Q: The target is a macro domain-containing protein from Thermus, with this sequence: MRIAKGNFMASSSGLVLATGNGMVRKDGHLTMGAGAAKALAQAYPHLPRAFGRMAQSKPRMSGGWHLYGVLTLQVAPGLHAGLFQTKGDWRDRADLGIIRYSATTLAQYLERNPQEVHLAFPGVGLGGLEEEEVLEVLEPILGGLPVVLYKL

The starting minibinder is: MTKKEIKARLLKFAAEGDPDAGVSKKEVEELAKEYGVETKGIDDFFIMMSIAIIIHTEIKKEEQ

Structure prediction before any mutation:
């Protein structure tokens, strides 16, 4: 795991991950209305519908959101796009417990699907967490894995 | 159906949220091979969505 400056979507190969919430709208679309998730949805307009269907197959929590950890879909030869969950409701701040779950899900995914991951830095900025507290959670899980965290 | 017609159906499927594109499993598998889309262990819905996204991206690049 390493940190870089730049656009998490710049790669033409591997897995590009925006951060996400667990709220599926009445129309079946996963909410991707802000930040890195919005940027990803603008690049690939059909992702909110595909991810909404994936999220609905995952456990529904008492707050009305789904806990999925990581969702992925192939968007080009050799390229997957996806979401790394940082919160349940899109109105909430980022949650370190959800980040830990999502990091564990990502590690399990990489065991089955070896590839470089380009991840928007989880839980900072609008998420309201400090980089150090996020890194303390991520390092034990992702530290030896090919994950690049992107800062603007 | 022609490849052109199949592609048009997949684009409509992705855009309109229709749960069924009206394309056969064999047609989906042939296009997945052509576009380099993985199929093992993946639900046909998501295979079709991946193919449609790739086709959509190609069309956008040609329009620029």
């Amino acid at each position: 795991m390493r940190i870089a400056k730049g656009n998490f979507m710049a790669s033409s190969s591997g897995l590009v991950l925006a951060t996400g919430n667990g709220m599926v709208r009445k129309d079946g679309h996963l909410t991707m209305g802000a930040g890195a998730a919005k940027a990803l949805a603008q690049a690939y307009p059909h992702l909110p519908r595909a991810f909404g269907r994936m999220a609905q197959s995952k456990p529904r929590m008492s707050g009305g959101w789904h806990l999925y950890g990581v969702l992925t879909l192939q968007v080009a030869p050799g390229l997957h796009a996806g979401l790394f969950q940082t919160k349940g409701d899109w109105r909430d701040r980022a949650d370190l417990g959800i980040i830990r779950y999502s990091a564990t899900t990502l590690a399990q995914y990489l065991e089955r699907n070896p590839q470089e991951v380009h991840l928007a830095f989880p839980g900072v900025g609008l998420g309201g967490l400090e980089e150090e507290e996020v890194l303390e959670v991520l390092e034990p899980i992702l530290g030896g894995l090919p994950v690049v965290l992107y800062k603007l | 159906m022609t490849k052109k017609e199949i592609k048009a159906r997949l684009l409509k499927f992705a855009a309109e949220g229709d749960p069924d594109a009206g394309v056969s499993k064999k047609e989906v598998e042939e296009l997945a091979k052509e576009y380099g889309v993985e199929t093992k262990g993946i639900d046909d819905f998501f295979i079709m969505m991946s193919i449609a996204i790739i086709i959509h991206t190609e069309i956008k690049k040609e329009e620029q």

A: All structures and binding changes here are computer predictions, not laboratory measurements.

Q: What does Asp18→Glu + Lys60→Gln do to the binder?

A: Predicted binding is essentially unchanged, so the starting design remains the current lead. In a loop, Asp18 only grazes the target's Arg49, whereas Glu18 makes a backbone hydrogen bond to it. In helix 3, position 60 trades a faint contact with target Gln42 for one with Pro45. Binder His56 also gains a hydrogen bond to target His46, but the added bonds bring no evident benefit.

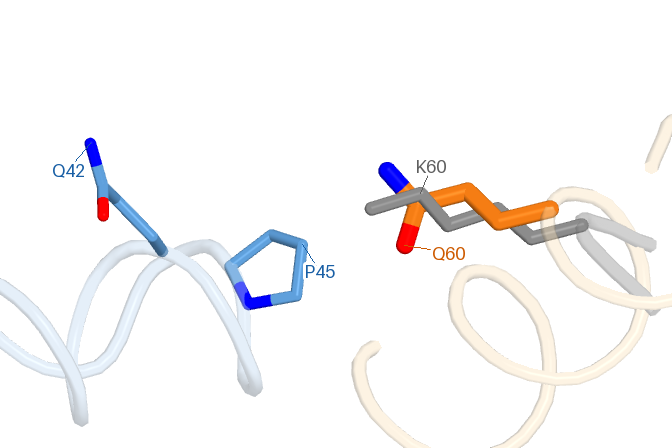
Lys60→Gln is shown with the old side chain in gray, the new one in orange, and target Gln42 and Pro45 in blue. In every panel, a dashed line is a polar contact in that particular model; some don't hold up in repeat predictions, and the text doesn't count them.

Q: What about Tyr35→Gly + Gly36→Tyr?

A: This mutant gives a large predicted loss. Tyr35, in helix 2, brushes target Pro77, and Gly36, in the following loop, makes a backbone hydrogen bond to target Gln74. Neither replacement keeps a stable contact, the binder shifts, and its Ala14 loses a backbone hydrogen bond to target His46. The turn may need glycine's flexibility at 36, though either mutation could be responsible.

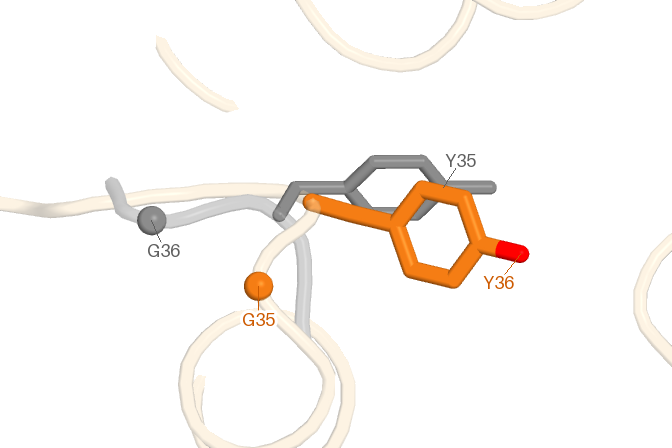
Tyr35→Gly + Gly36→Tyr is shown with the old binder superimposed on the new pose.

Q: And Asp18→Gln alone?

A: It is predicted to be harmless, but no improvement. Glutamine skims target Arg49 just as aspartate does, which suggests that a negative charge at this loop position matters little.

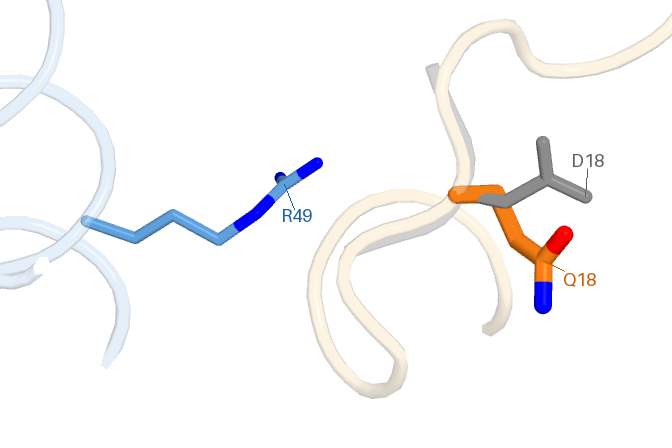
Asp18→Gln is shown beside target Arg49.

Q: How does Glu38→Lys + Ser50→Asn fare?

A: It is predicted to weaken binding severely. In the current lead, loop residue Glu38 makes a backbone hydrogen bond to target Gln74, while Ser50 in helix 3 rests against Gln74 and hydrogen-bonds to its backbone. The mutant cannot be placed reliably on the target, so its contacts are unknown. Asparagine may be too large for serine's spot, but the charge reversal could also contribute.

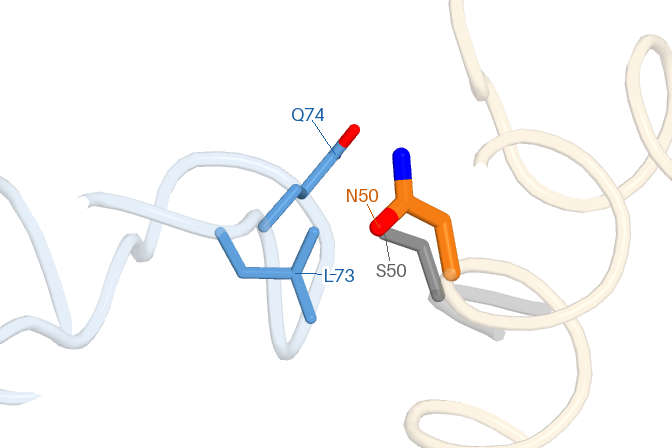
Ser50→Asn is shown with target Leu73 and Gln74.

Q: What happens with Ile54→Met?

A: That is a predicted gain, and the mutant becomes the current lead. In helix 3, Ile54 lies against target Val75 and Ala76, and methionine keeps both while reaching Gln74 too. Its longer, unbranched side chain probably follows this strand more closely. The gain comes even though binder Ala14 loses its backbone hydrogen bond to target His46 and binder Ser50 no longer presses against target Gln74.

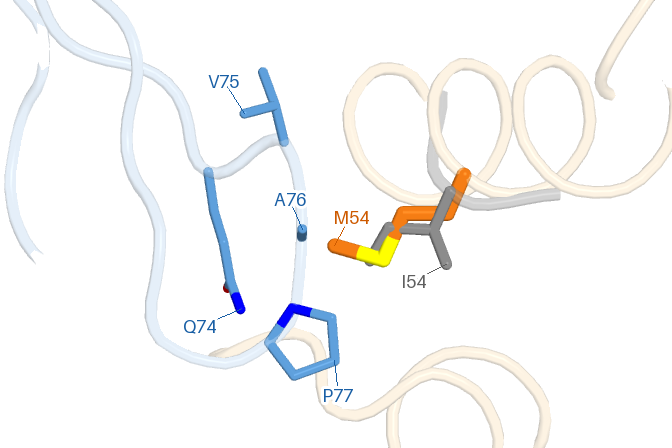
Ile54→Met is shown with target Gln74, Val75, Ala76 and Pro77.

Q: What does Phe45→Leu + Ile53→Tyr do?

A: It is predicted to be very harmful. Both positions are in helix 3, where Phe45 leans on target Arg49 and Arg53, and Ile53 nestles among target Tyr44, His46, Leu47 and Val75. No dependable binding arrangement emerges for the mutant. Tyrosine may overfill isoleucine's niche while leucine offers less surface than phenylalanine, but this pair cannot separate those effects.

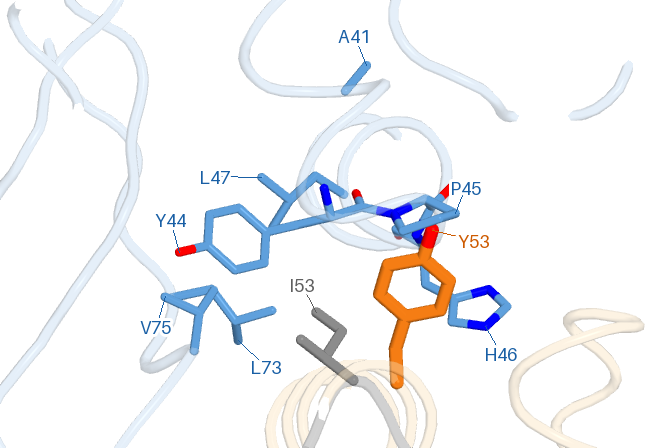
Ile53→Tyr is overlaid on the earlier design's pose, among target residues including Tyr44, His46, Leu47 and Val75.

Q: And Ile53→Leu + Met54→Trp?

A: The predicted loss is again large. The binder's Ile53 fills the niche beside target His46 and Val75, and its Met54 covers target Gln74 to Ala76, but the mutant's position on the target is uncertain. Both replacements are hydrophobic, so shape or bulk is the likelier problem, whether from leucine's different branching or tryptophan's broad rings.

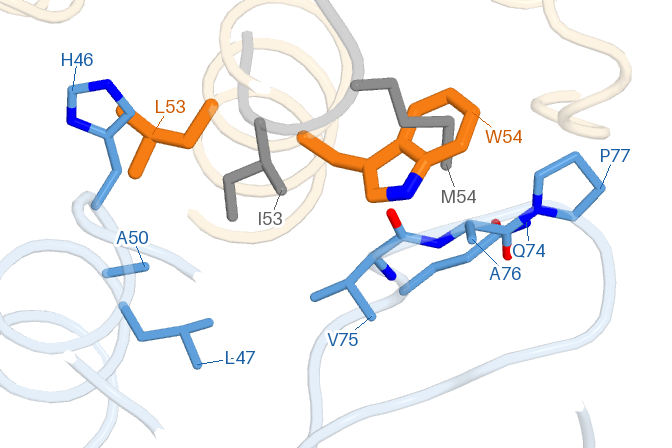
Ile53→Leu + Met54→Trp is overlaid on the earlier design's pose, near target His46, Leu47 and Gln74 to Pro77.

Q: What does Phe45→Leu do by itself?

A: It is predicted to impair binding, though less than when paired with Ile53→Tyr. Leucine still meets target Arg53 but gives up Arg49, and binder Gly17 loses its backbone hydrogen bond to Arg49 as well. A flat aromatic ring probably suits these long arginine side chains better than a smaller, branched group does.

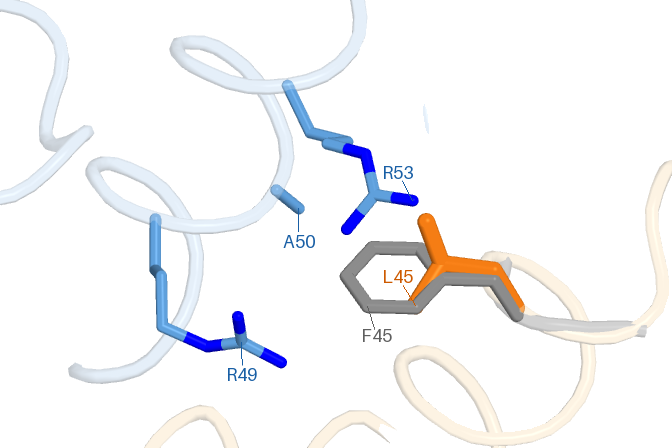
Phe45→Leu is shown with target Arg49, Ala50 and Arg53.

Q: How about Gly17→Asp + Met54→His?

A: The result is a predicted loss. Gly17's backbone hydrogen bond to target Arg49 gives way to glancing contacts between the new loop aspartate and target Asp27 and Arg49. His54 covers the same residues as methionine and adds a hydrogen bond to the backbone of target Ala76. Binder Ala14 and Glu16 gain backbone hydrogen bonds to target His46 and Arg49 respectively, and binder Ser50 replaces Phe46 against target Leu73. These contacts do not readily explain the loss.

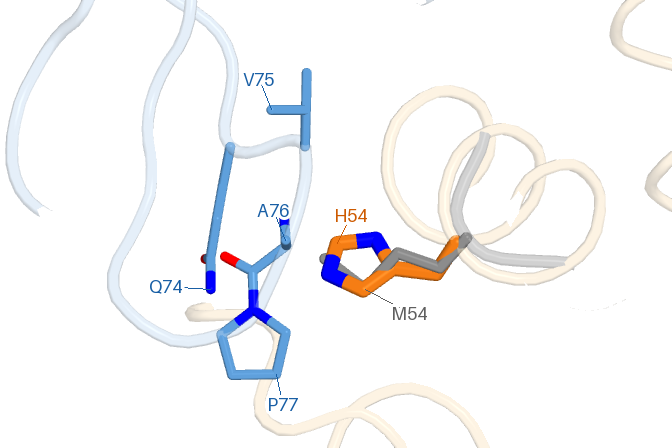
Met54→His is shown with target Gln74, Val75, Ala76 and Pro77.

Q: What comes of Phe45→Ser?

A: It is predicted to weaken binding greatly. Where the ring lies against target Arg49 and Arg53, serine hardly reaches Arg53. Binder Gly17 loses its bond to target Arg49, and binder Phe46 and Met49 come away from target Leu73 and His46 respectively, although binder Ser50 settles back against target Gln74. The decline from phenylalanine to leucine to serine suggests that a large nonpolar surface here also supports neighboring contacts.

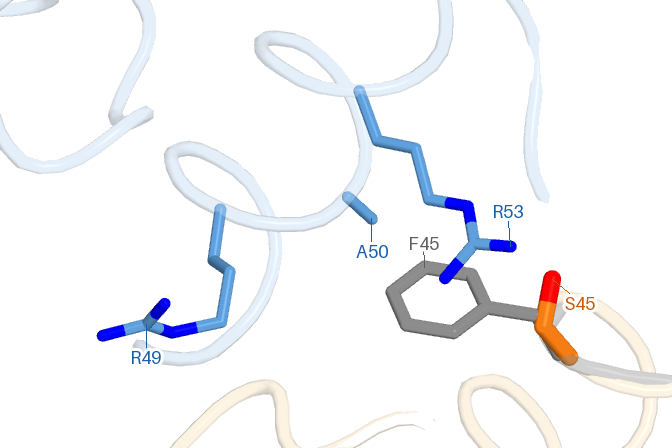
Phe45→Ser is shown with target Arg49, Ala50 and Arg53.

Q: And Met49→Arg?

A: This brings a large predicted loss. In helix 3, Met49 sits against target His46 and Ala50, and with arginine there the binder has no trustworthy placement. A positive charge is probably unwelcome in this snug spot, particularly with the target's Arg49 and Arg53 nearby.

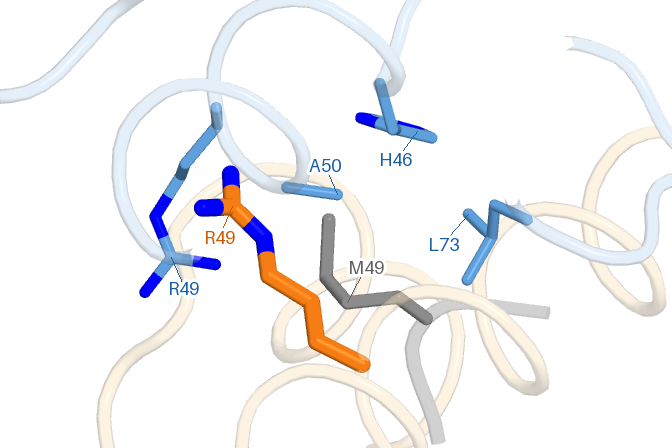
Met49→Arg is overlaid on the earlier design's pose, with target His46, Arg49, Ala50 and Leu73.

Q: What does Gly17→Asn + Phe46→Glu do?

A: It is predicted to strengthen binding, and both mutations join Ile54→Met in the current lead. Asn17 lies against target Arg49 in place of glycine's backbone hydrogen bond. In helix 3, Glu46 keeps phenylalanine's contacts with the target's Met54 and Leu73 but drops Ala50 and Arg53.

The neighbors rearrange too. Binder Phe45 leaves target Arg49 for Ala50 and Met54, binder Met49 trades target His46 for Leu73, and binder Ile53 loses target Tyr44. Glutamate may suit the arginine-bearing target helix while its carbon stem preserves some nonpolar contact, but neither mutation can be credited alone.

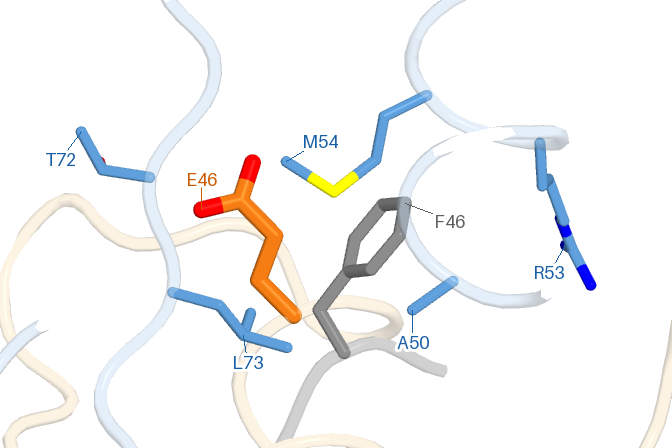
Phe46→Glu is shown with target Ala50, Arg53, Met54, Thr72 and Leu73.

Q: What about Glu16→Tyr + Pro19→Asp?

A: The pair is predicted to be neutral and is not carried forward. At the end of helix 1, Tyr16 turns a marginal contact with target Arg49 into a backbone hydrogen bond. In the adjoining loop, Asp19 loses proline's light touch on target Arg53. Both side chains seem peripheral, unless their effects cancel.

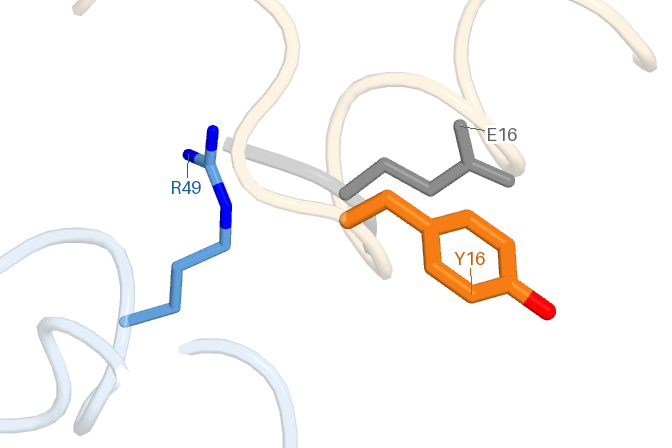
Glu16→Tyr is shown beside target Arg49.

Q: How does Glu38→Leu + Glu46→Asp turn out?

A: It is predicted to be harmful. Leu38 retains the backbone hydrogen bond to target Gln74, while the shorter Asp46 keeps target Leu73 but loses the target's Met54. Binder Phe45 parts from target Ala50 and Met54, and binder Met49 from target Leu73. Binder Asp43 gains a salt bridge with target Arg53 and binder Ile53 meets target Leu47, yet these do not compensate. Looser nonpolar packing around position 46 is a plausible cause.

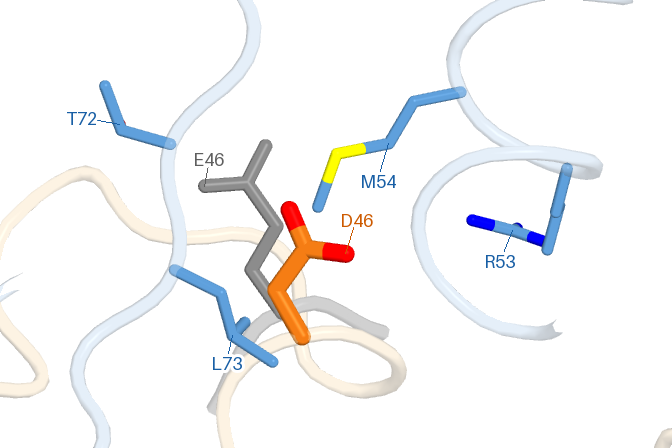
Glu46→Asp is shown with target Arg53, Met54, Thr72 and Leu73.

Q: And Glu38→Met alone?

A: Predicted binding stays about level, so the current lead keeps Glu38. The backbone hydrogen bond to target Gln74 survives, as it does with leucine. That tolerance hints, without proof, that Ser50→Asn and Glu46→Asp are the costly halves of the earlier pairs involving position 38.

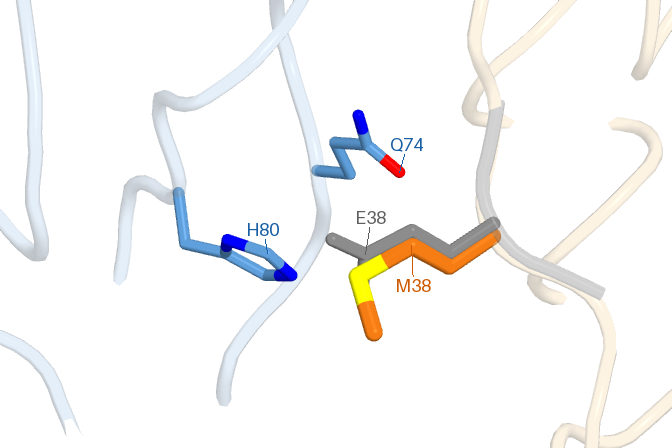
Glu38→Met is shown with target Gln74 and His80.

Q: What happens with Met49→Trp + Ile53→Met?

A: It is predicted to impair binding sharply. In the current lead, Met49 fits against target Ala50 and Leu73, and Ile53 against target His46, Leu73 and Val75, so each bridges the target's helix and strand. How the mutant would dock is unresolved. Tryptophan may crowd this groove, or methionine may fill it less well than isoleucine.

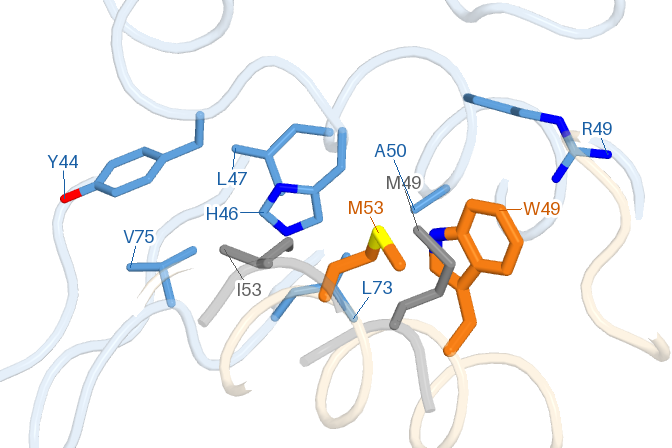
Met49→Trp + Ile53→Met is shown among target residues including His46, Ala50, Leu73 and Val75.

Q: What does Pro19→Glu do?

A: It is predicted to be harmless, with no gain to carry forward. Like proline, glutamate only grazes target Arg53, despite their opposite charges. Binder Asn17 gains a hydrogen bond to target Arg49, while binder Phe45 loses contact with the target's Met54.

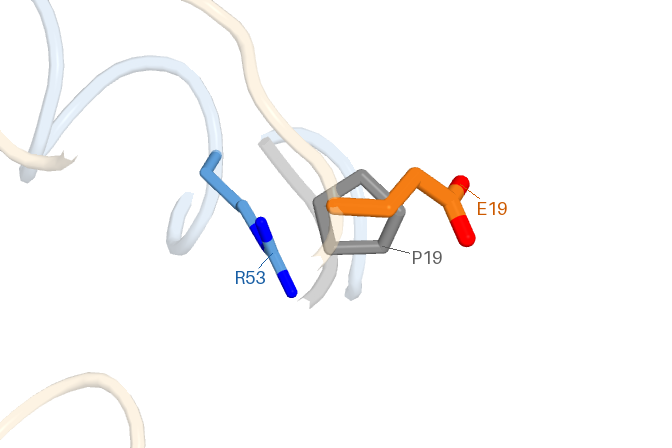
Pro19→Glu is shown beside target Arg53.

Q: Which design is best overall?

A: The one carrying Gly17→Asn + Phe46→Glu + Ile54→Met, a large predicted gain over the start, with a confidently modelled interface. Its sequence is: MTKKEIKARLLKFAAENDPDAGVSKKEVEELAKEYGVETKGIDDFEIMMSIAIMIHTEIKKEEQ

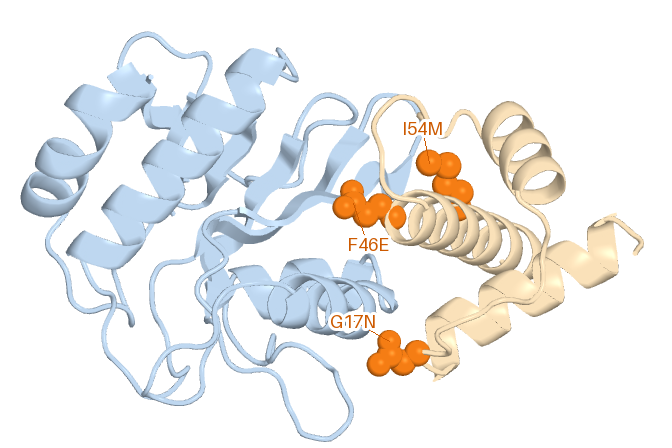
The final complex is shown with the target in pale blue, the binder in pale orange, and side chains that differ from the start as orange spheres.

Q: What does this target want from a binder?

A: The predictions favor a binder helix laid between the target's His46 to Met54 helix and its Leu73 to Ala76 strand. On the binder, they favor an aromatic phenylalanine at 45, nonpolar methionine at 49 and isoleucine at 53 in the groove, and a flexible methionine at 54 along the strand. A small serine at 50 hydrogen-bonds to the backbone of target Gln74, and glutamate at 46 is favored together with asparagine at 17. The evidence is firmest at 45, 49 and 54, where single mutations isolate the effect.

Around this core, binder Gly36 and Glu38 make backbone hydrogen bonds to target Gln74, binder Ala15 makes one to target Arg49, and binder Ala14 and His56 flank target His46. Side chains at binder positions 16, 18, 19, 38 and 60 appear more forgiving. The predictions argue against shrinking binder residue 45 or putting a positive charge at 49 and, less certainly, against shortening Glu46, disturbing the turn at Gly36, or placing bulky rings at 49, 53 or 54. They favor a close fit in the core over extra hydrogen bonds or salt bridges at its edge.